# Sequence changes in a minibinder against an ABC transporter domain-containing protein

The target was an ABC transporter domain-containing protein from Lactobacillales.

Target sequence: MLECKDITVNYQGKTVLDHCNLSIKKGEIVGIMGESGSGKSTLARVILGIEKPTQGQVLLDGKTYSIKEDGVRILVVFQDSFHAVNPRFTVKEILLEALSKDFPMDQVDTVLKEVGLPSEVLEKRARELSGGQLQRVCIARTLLLNPDVIIFDESLSGLDPKTQVQILQLLYKIHGKYQNTFIFIAHDEQLCRAICDRILILENGQFTREIQDLAEAT

Starting binder sequence: SPDEEMVAFAARALARLGKQKRESGGNQPDDFVRKILDYLREIYGTTTDPDARAAAARQIREAERILRQ

This is the structural model for those sequences.
């Protein structure tokens, strides 16, 4: 269970997040929506543990989350996958970057299959891949680290419509298998409605409303 | 099959978007419904799986019904 308790972030007297509270159950898929300047990126950095809030804390399974003490348990897939990787690296190097050098290659091959990539891509460099292929590589890298929570930070916005639908279906299938907690940070409500269990609206550093009941009645 | 799985996801997404349109009375879902519809038509035209083709045909009709609301 992921919790944000009284998260406040001030930058030189300007409040960017103001007493933000949220609770996300294990295995939930939650959308966080808001306009530019709403505080979404700041909230993502706080949840990731790479920015310390002025007040409040992030709890994972009831304990204050800290990268220093807990290791990396919350990961992010960014919108711009090309800038999220070393462009000189092969796919193999990207996937193994944060893993032990003895990491089993059969697990790498399994995850590649799960993201719909052939093992032939292992020898290709990031710049030789389509945007959709590189996004699948970034998802695979994240899965190999077995995180509790995955944040998708505008991850689909730069993709063509067909690739967006393909990646959404892929993420839904992955969620069904691994039961990770997903957080989608997006401005596209219909994309969030297609996959999320609920949607939280962030405005001026505060959660102002929630969209629930996205599932059809039986 | 992968095509059946995609059609099943599409069906779930269309059900949610159709509900939104019925409840709101607006056309906000239409652009994303069209994205799903275009992909369903591609599956229908290219799949070798008869079950996926039949399911795609059903979901194409559902997407078209949502757009006409």
């Amino acid at each position: 269970m992921l919790e944000c308790k009284d998260i406040t972030v001030n930058y030189q007297g300007k409040t960017v997040l103001d007493h933000c509270n949220l609770s996300i159950k294990k295995g939930e898929i939650v959308g966080i929506m808001g306009e530019s300047g709403s505080g979404k990126s700041t909230l993502a950095r706080v949840i990731l543990g790479i920015e310390k809030p002025t007040q409040g804390q992030v709890l994972l399974d009831g304990k204050t989350y800290s990268i220093k003490e807990d290791g990396v348990r919350i990961l992010v897939v960014f919108q711009d996958s090309f800038h999220a990787v070393n462009p000189r690296f092969t796919v193999k190097e990207i996937l193994l970057e944060a893993l032990s050098k003895d990491f089993p290659m059969d697990q790498v091959d399994t995850v590649l299959k799960e993201v719909g990539l052939p093992s032939e891509v292992l020898e290709k460099r990031a710049r030789e891949l389509s945007g959709g292929q590189l996004q699948r590589v970034c998802i695979a890298r994240t899965l190999l680290l077995n995180p509790d929570v995955i944040i998708f930070d505008e991850s689909l916005s730069g993709l063509d419509p067909k690739t967006q639908v393909q990646i959404l279906q892929l993420l839904y299938k992955i969620h069904g298998k691994y039961q990770n907690t997903f957080i989608f940070i997006a401005h596209d409500e219909q994309l969030c409605r297609a996959i999320c269990d609920r949607i939280l609206i962030l405005e001026n550093g505060q959660f102002t409303r929630e969209i629930q009941d996205l599932a059809e009645a039986t | 099959s992968p095509d059946e799985e995609m059609v099943a996801f599409a069906a779930r997404a269309l059900a949610r978007l159709g509900k939104q349109k019925r409840e709101s009375g607006g056309n906000q879902p239409d652009d994303f419904v069209r994205k799903i519809l275009d992909y369903l038509r591609e599956i229908y035209g290219t799949t070798t799986d008869p079950d996926a083709r039949a399911a795609a045909a059903r979901q194409i009709r559902e997407a078209e019904r949502i757009l006409r609301q």

Every structure and binding outcome described here was predicted by computation rather than measured.

## 1. Glu42Arg

In predicted binding, Glu42Arg against the starting design gave a large advantage to the latter, which remained the incumbent. Glu42, in the binder's second helix, had rested against target Lys162 and formed a salt bridge with it. The mutant could not be placed reliably on the target, plausibly because arginine turned that attraction into repulsion between positive charges.

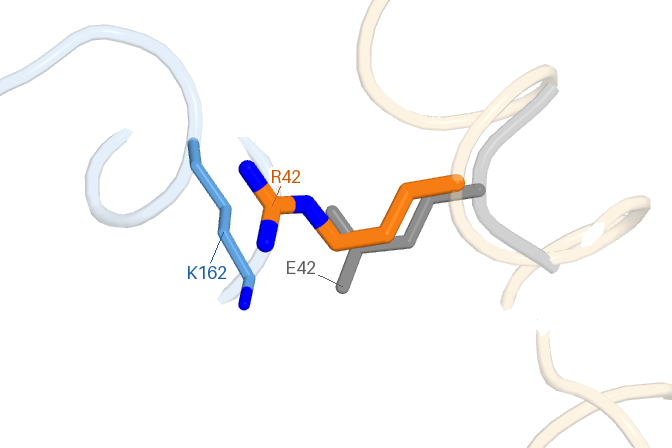
Glu42Arg beside target Lys162, with the old side chain in gray, the new in orange and target residues in blue. In every panel, a dashed line is a polar contact in that particular model; the text follows the consensus of the predictions, so the two can differ.

## 2. Gln20Trp and Lys35Gln

Together, Gln20Trp and Lys35Gln were predicted to make the design bind better, and both were carried forward. In the first helix, Gln20 had packed against target Arg193, whereas the broad tryptophan ring also covered Glu189 and Gln190. In the second helix, Gln35 kept the lysine's contact with target Pro161 but lost its hydrogen bond to Gln164. Binder Phe32 gained contacts, while Met6, Ala13 and Leu17 lost some packing. The tryptophan's wider coverage offered a plausible explanation, although neither change was tested alone.

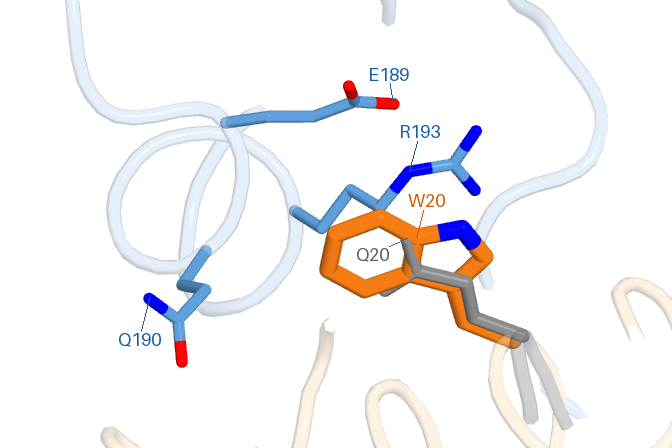
Gln20Trp with target Glu189, Gln190 and Arg193.

## 3. Gln28Asp

Modelled binding after Gln28Asp moved downward relative to the incumbent, and the change was dropped. This loop position only grazed target Gln190 with either side chain, so local contacts did not explain the decline. Elsewhere, binder Lys19 lost its packing against target Ala215 and Glu216, and binder Tyr39 its packing against target Gln166.

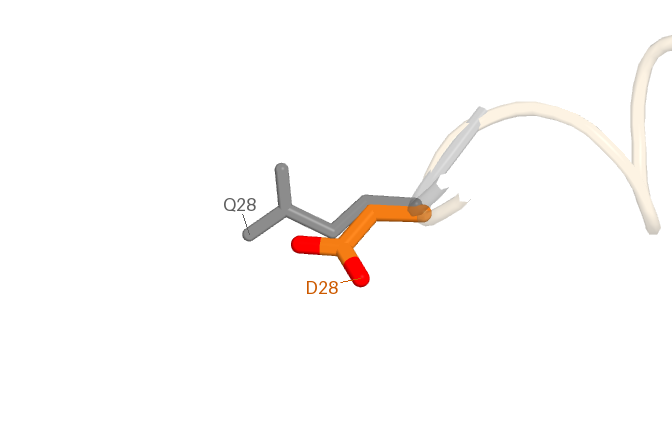
Gln28Asp, with no target residue near enough to be drawn.

## 4. Phe9Leu and Ile36Leu

For the Phe9Leu and Ile36Leu mutant, predicted affinity declined sharply, and the incumbent stood. Phe9, in the first helix, had lain against target Leu168, Gln169 and Tyr172; leucine retained Tyr172 and met Lys173 but gave up the others. Binder position 36 remained in marginal contact. The smaller side chain at position 9 probably filled the surface around target Leu168 less well than an aromatic ring, though Ile36Leu may have contributed.

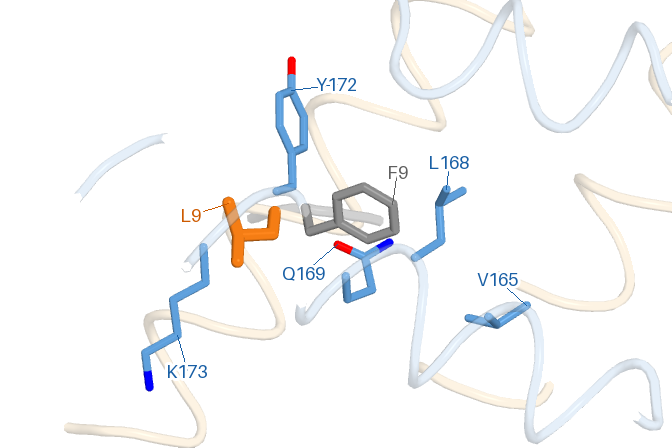
Phe9Leu with target Val165, Leu168, Gln169, Tyr172 and Lys173.

## 5. Arg22His and Phe32Leu

Arg22His with Phe32Leu tied with the incumbent in predicted binding, and neither was kept. Histidine lost the arginine's salt bridge to target Glu216. Leu32 preserved a backbone hydrogen bond to target Gln190 and packing against Gln190 and Leu191, but no longer covered Val165, Leu168 or Ala194. The contacts did not explain why these losses cost so little.

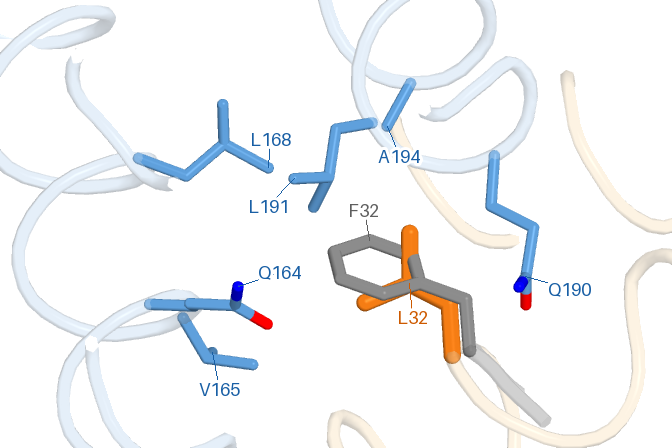
Phe32Leu among target residues including Val165, Leu168, Gln190, Leu191 and Ala194.

## 6. Asp31Ser

With Asp31Ser, the design was expected to bind much as before, and the incumbent was retained. Aspartate, in the second helix, had only brushed target Gln190, whereas serine formed a hydrogen bond with it. Such a bond may yield little when it merely replaces bonds to water.

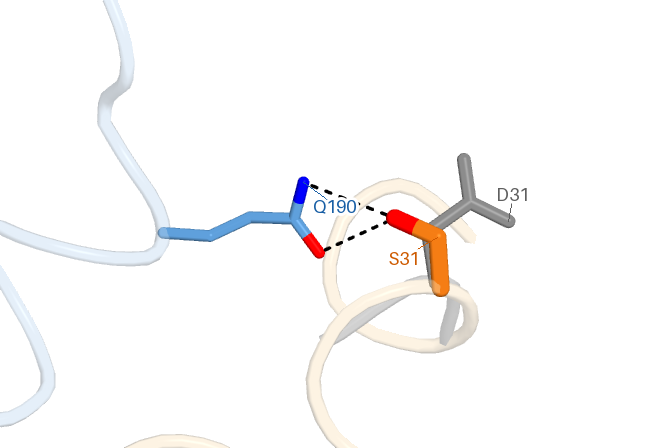
Asp31Ser beside target Gln190.

## 7. Gln35Tyr

Computed binding after Gln35Tyr moved neither up nor down appreciably, so Gln35 stayed. Both side chains lay against target Pro161. An aromatic ring can stack well on proline, but here the added bulk apparently offered nothing beyond what glutamine supplied.

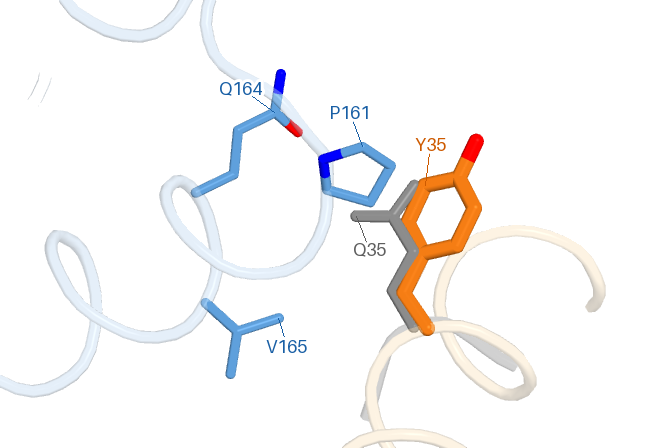
Gln35Tyr with target Pro161, Gln164 and Val165.

## 8. Ala13Thr and Arg16Val

For the Ala13Thr and Arg16Val mutant, predicted affinity fell steeply, and both first-helix changes were discarded. Arg16 had formed hydrogen bonds to the target backbone at Arg193, Ala194 and Cys196 while lying against Ala194 and Leu214. Valine, whose short side chain cannot donate such bonds, touched target Arg193 and Ala217 instead. Thr13 made firmer contact with target Ala194 than alanine had, but the binder shifted, and its Lys19 lost contacts with target Asp213, Ala215 and Glu216. Removal of the arginine's network seemed the likelier cause, although it was not isolated.

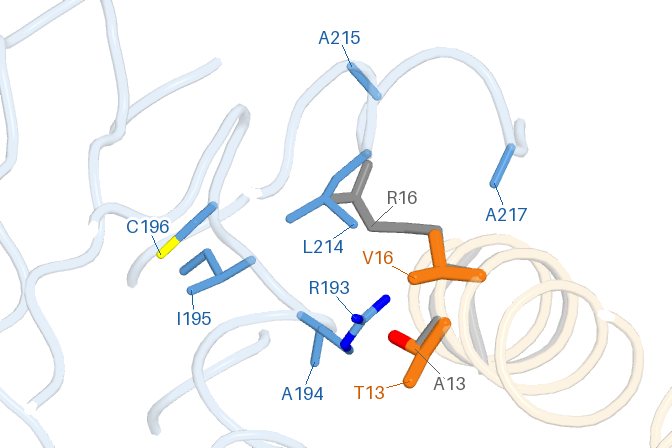
Arg16Val and Ala13Thr with target residues including Arg193, Ala194, Cys196, Leu214 and Ala217.

## 9. Arg12Tyr and Ala13Asn

Arg12Tyr with Ala13Asn left a large advantage in predicted binding to the incumbent, which was kept. Arg12 had packed against target Tyr172 and hydrogen-bonded both to it and to the backbone of Ala194, a residue that binder Ala13 only skimmed. No dependable bound arrangement emerged for the mutant. Lost arginine bonds or a polar amide beside nonpolar target Ala194 could have been responsible, and the pairing could not distinguish them.

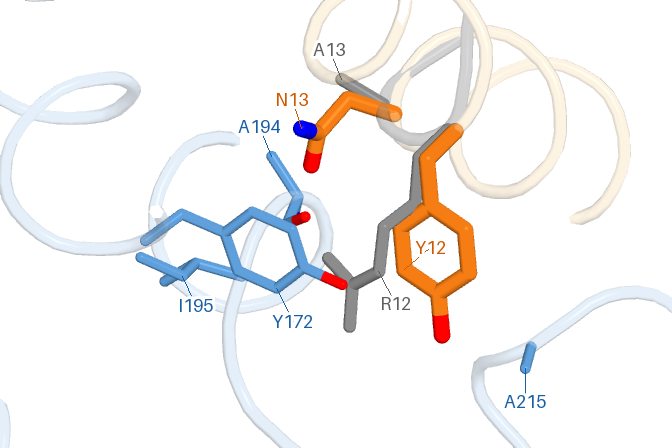
Arg12Tyr and Ala13Asn laid onto the earlier design's pose, with target Tyr172, Ala194, Ile195 and Ala215.

## 10. Phe9Tyr and Arg16Phe

Phe9Tyr and Arg16Phe were predicted to make the design bind far worse, and neither was adopted. The mutant's placement was too uncertain to assign contacts. Phenylalanine could not reproduce the hydrogen bonds from Arg16 to the target backbone, and tyrosine would bring a hydroxyl to a ring that had packed against target Leu168. The result was consistent with a need for arginine at position 16, but again a second change confounded it.

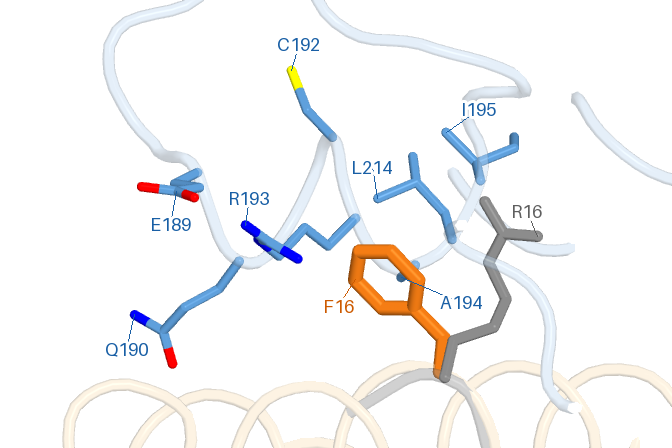
Arg16Phe laid onto the earlier design's pose, with target residues including Arg193, Ala194, Ile195 and Leu214.

## 11. Leu17Thr

According to the model, binding after Leu17Thr moved downward, and leucine was retained. Leu17 had touched target Gln190 only lightly, and threonine made no lasting contact. Nearby, binder Lys19 lost packing against target Ala215 and Glu216, and binder Arg22 lost its salt bridge, despite some gains elsewhere. Because threonine favors helices less than leucine does, it may have disturbed this end of the first helix.

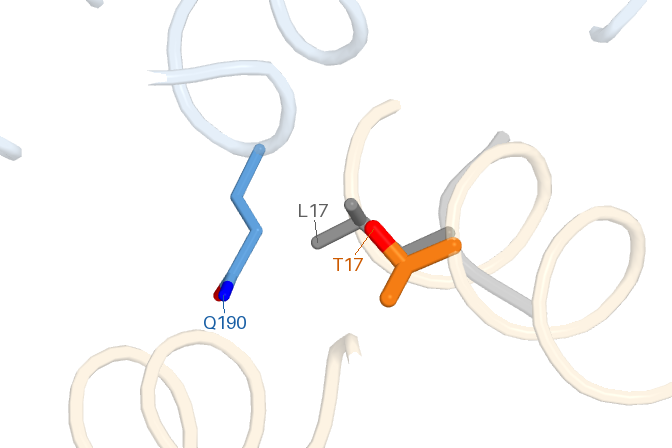
Leu17Thr near target Gln190.

## 12. Ala13Val and Leu17Gly

For the Ala13Val and Leu17Gly mutant, computed affinity declined, leaving the incumbent in place. Valine settled against target Ala194, but glycine lost the light contact with target Gln190. Binder Lys19 again lost its packing, along with its hydrogen bond to the backbone of target Asp213. Flexible glycine may have loosened the helix and masked any benefit from valine.

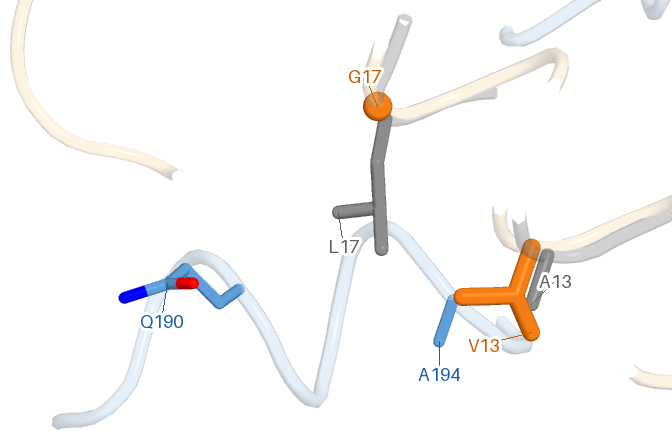
Ala13Val and Leu17Gly with target Gln190 and Ala194.

## 13. Ala13Leu

Set against the incumbent, Ala13Leu took the advantage in predicted binding and was carried forward. Leucine packed against target Ala194, which alanine had scarcely reached. Binder Met6, Arg16 and Tyr39 gained packing against target Gln166, Ala215 and Lys162, respectively, although binder Arg12 lost its bond to the target backbone. A larger nonpolar residue well suited to a helix probably filled spare room here. The earlier substitutions at this position had been more polar or less helix-favoring, and each had come with another change.

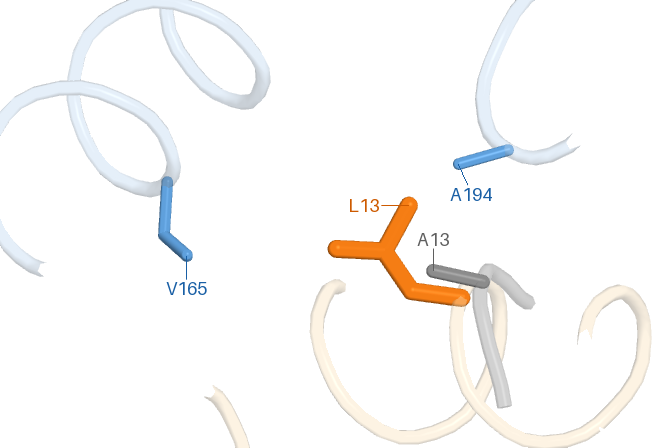
Ala13Leu with target Val165 and Ala194.

## 14. Asp38Asn

Asp38Asn was predicted to make the design bind essentially no differently, and it was not kept. Neither side chain at this second-helix position engaged the target consistently, which probably explained why removing the charge mattered little.

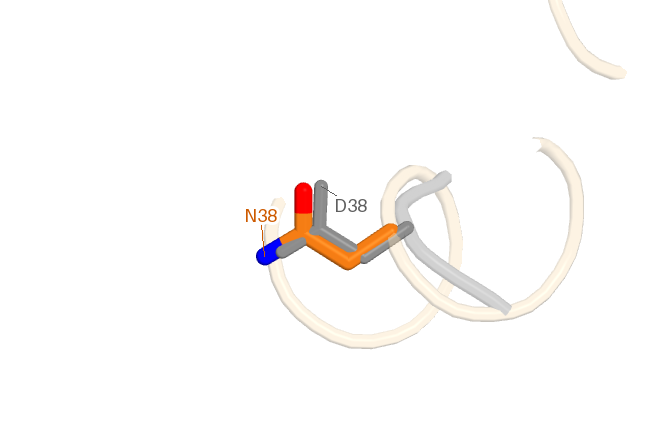
Asp38Asn, with no target residue close enough to be shown.

## 15. Ala10Ile and Arg12Tyr

Modelled binding after Ala10Ile and Arg12Tyr moved upward, and the mutant became the incumbent. Ile10 lightly touched target Val165, where alanine had made no stable contact, and Tyr12 took over the arginine's packing against target Tyr172. Binder Leu13 extended to target Val165, while binder Phe32 lost contact with target Ala194. Aromatic pairing and fuller nonpolar packing could both have contributed. The result also suggested that Arg12Tyr alone had not caused the decline in mutant 9, although the surrounding residues now differed.

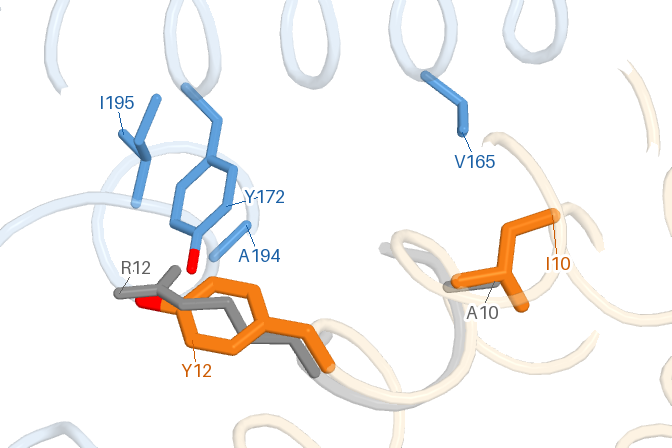
Arg12Tyr and Ala10Ile with target Val165, Tyr172, Ala194 and Ile195.

## The resulting design and the target's preferences

The best design combined Ala10Ile, Arg12Tyr, Ala13Leu, Gln20Trp and Lys35Gln. It was predicted to bind far better than the starting design, with a confidently modelled interface.

Final binder sequence: SPDEEMVAFIAYLLARLGKWKRESGGNQPDDFVRQILDYLREIYGTTTDPDARAAAARQIREAERILRQ

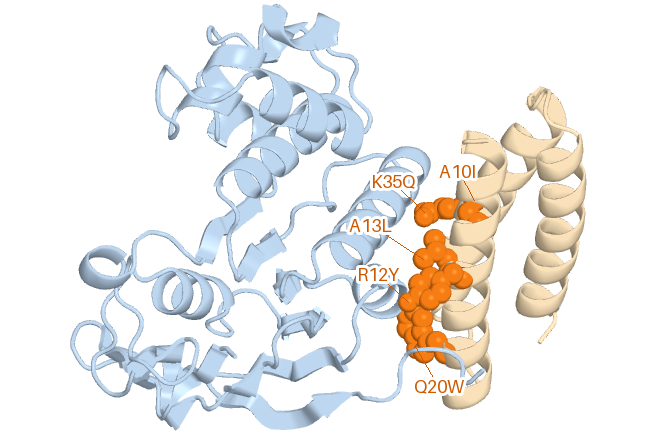
The whole final complex, with the target in pale blue, the binder in pale orange and side chains that differ from the start as orange spheres.

The predictions favored large nonpolar and aromatic side chains along the binder's first helix: Phe9 against target Val165, Leu168, Gln169 and Tyr172, and Leu13 against target Val165 and Ala194. Tyr12 on target Tyr172 and Trp20 across target Glu189, Gln190 and Arg193 fitted this pattern, though each arrived with a second change. Binder Met6, Phe32 and Tyr39 extended the packed surface.

Around it, the favored design used long basic side chains, Arg16 and Lys19, to bond with the target backbone, and paired binder Glu5, Arg22 and Glu42 with target Lys173, Glu216 and Lys162, respectively. Binder positions 31, 35 and 38 tolerated the substitutions tried, as did 22 and 32 together.

The predictions argued most directly against a positive charge at binder position 42, aspartate at 28 and threonine at 17. On the weaker evidence of paired changes, they also favored keeping Phe9 and Arg16 and avoiding polar side chains at 13 and glycine at 17.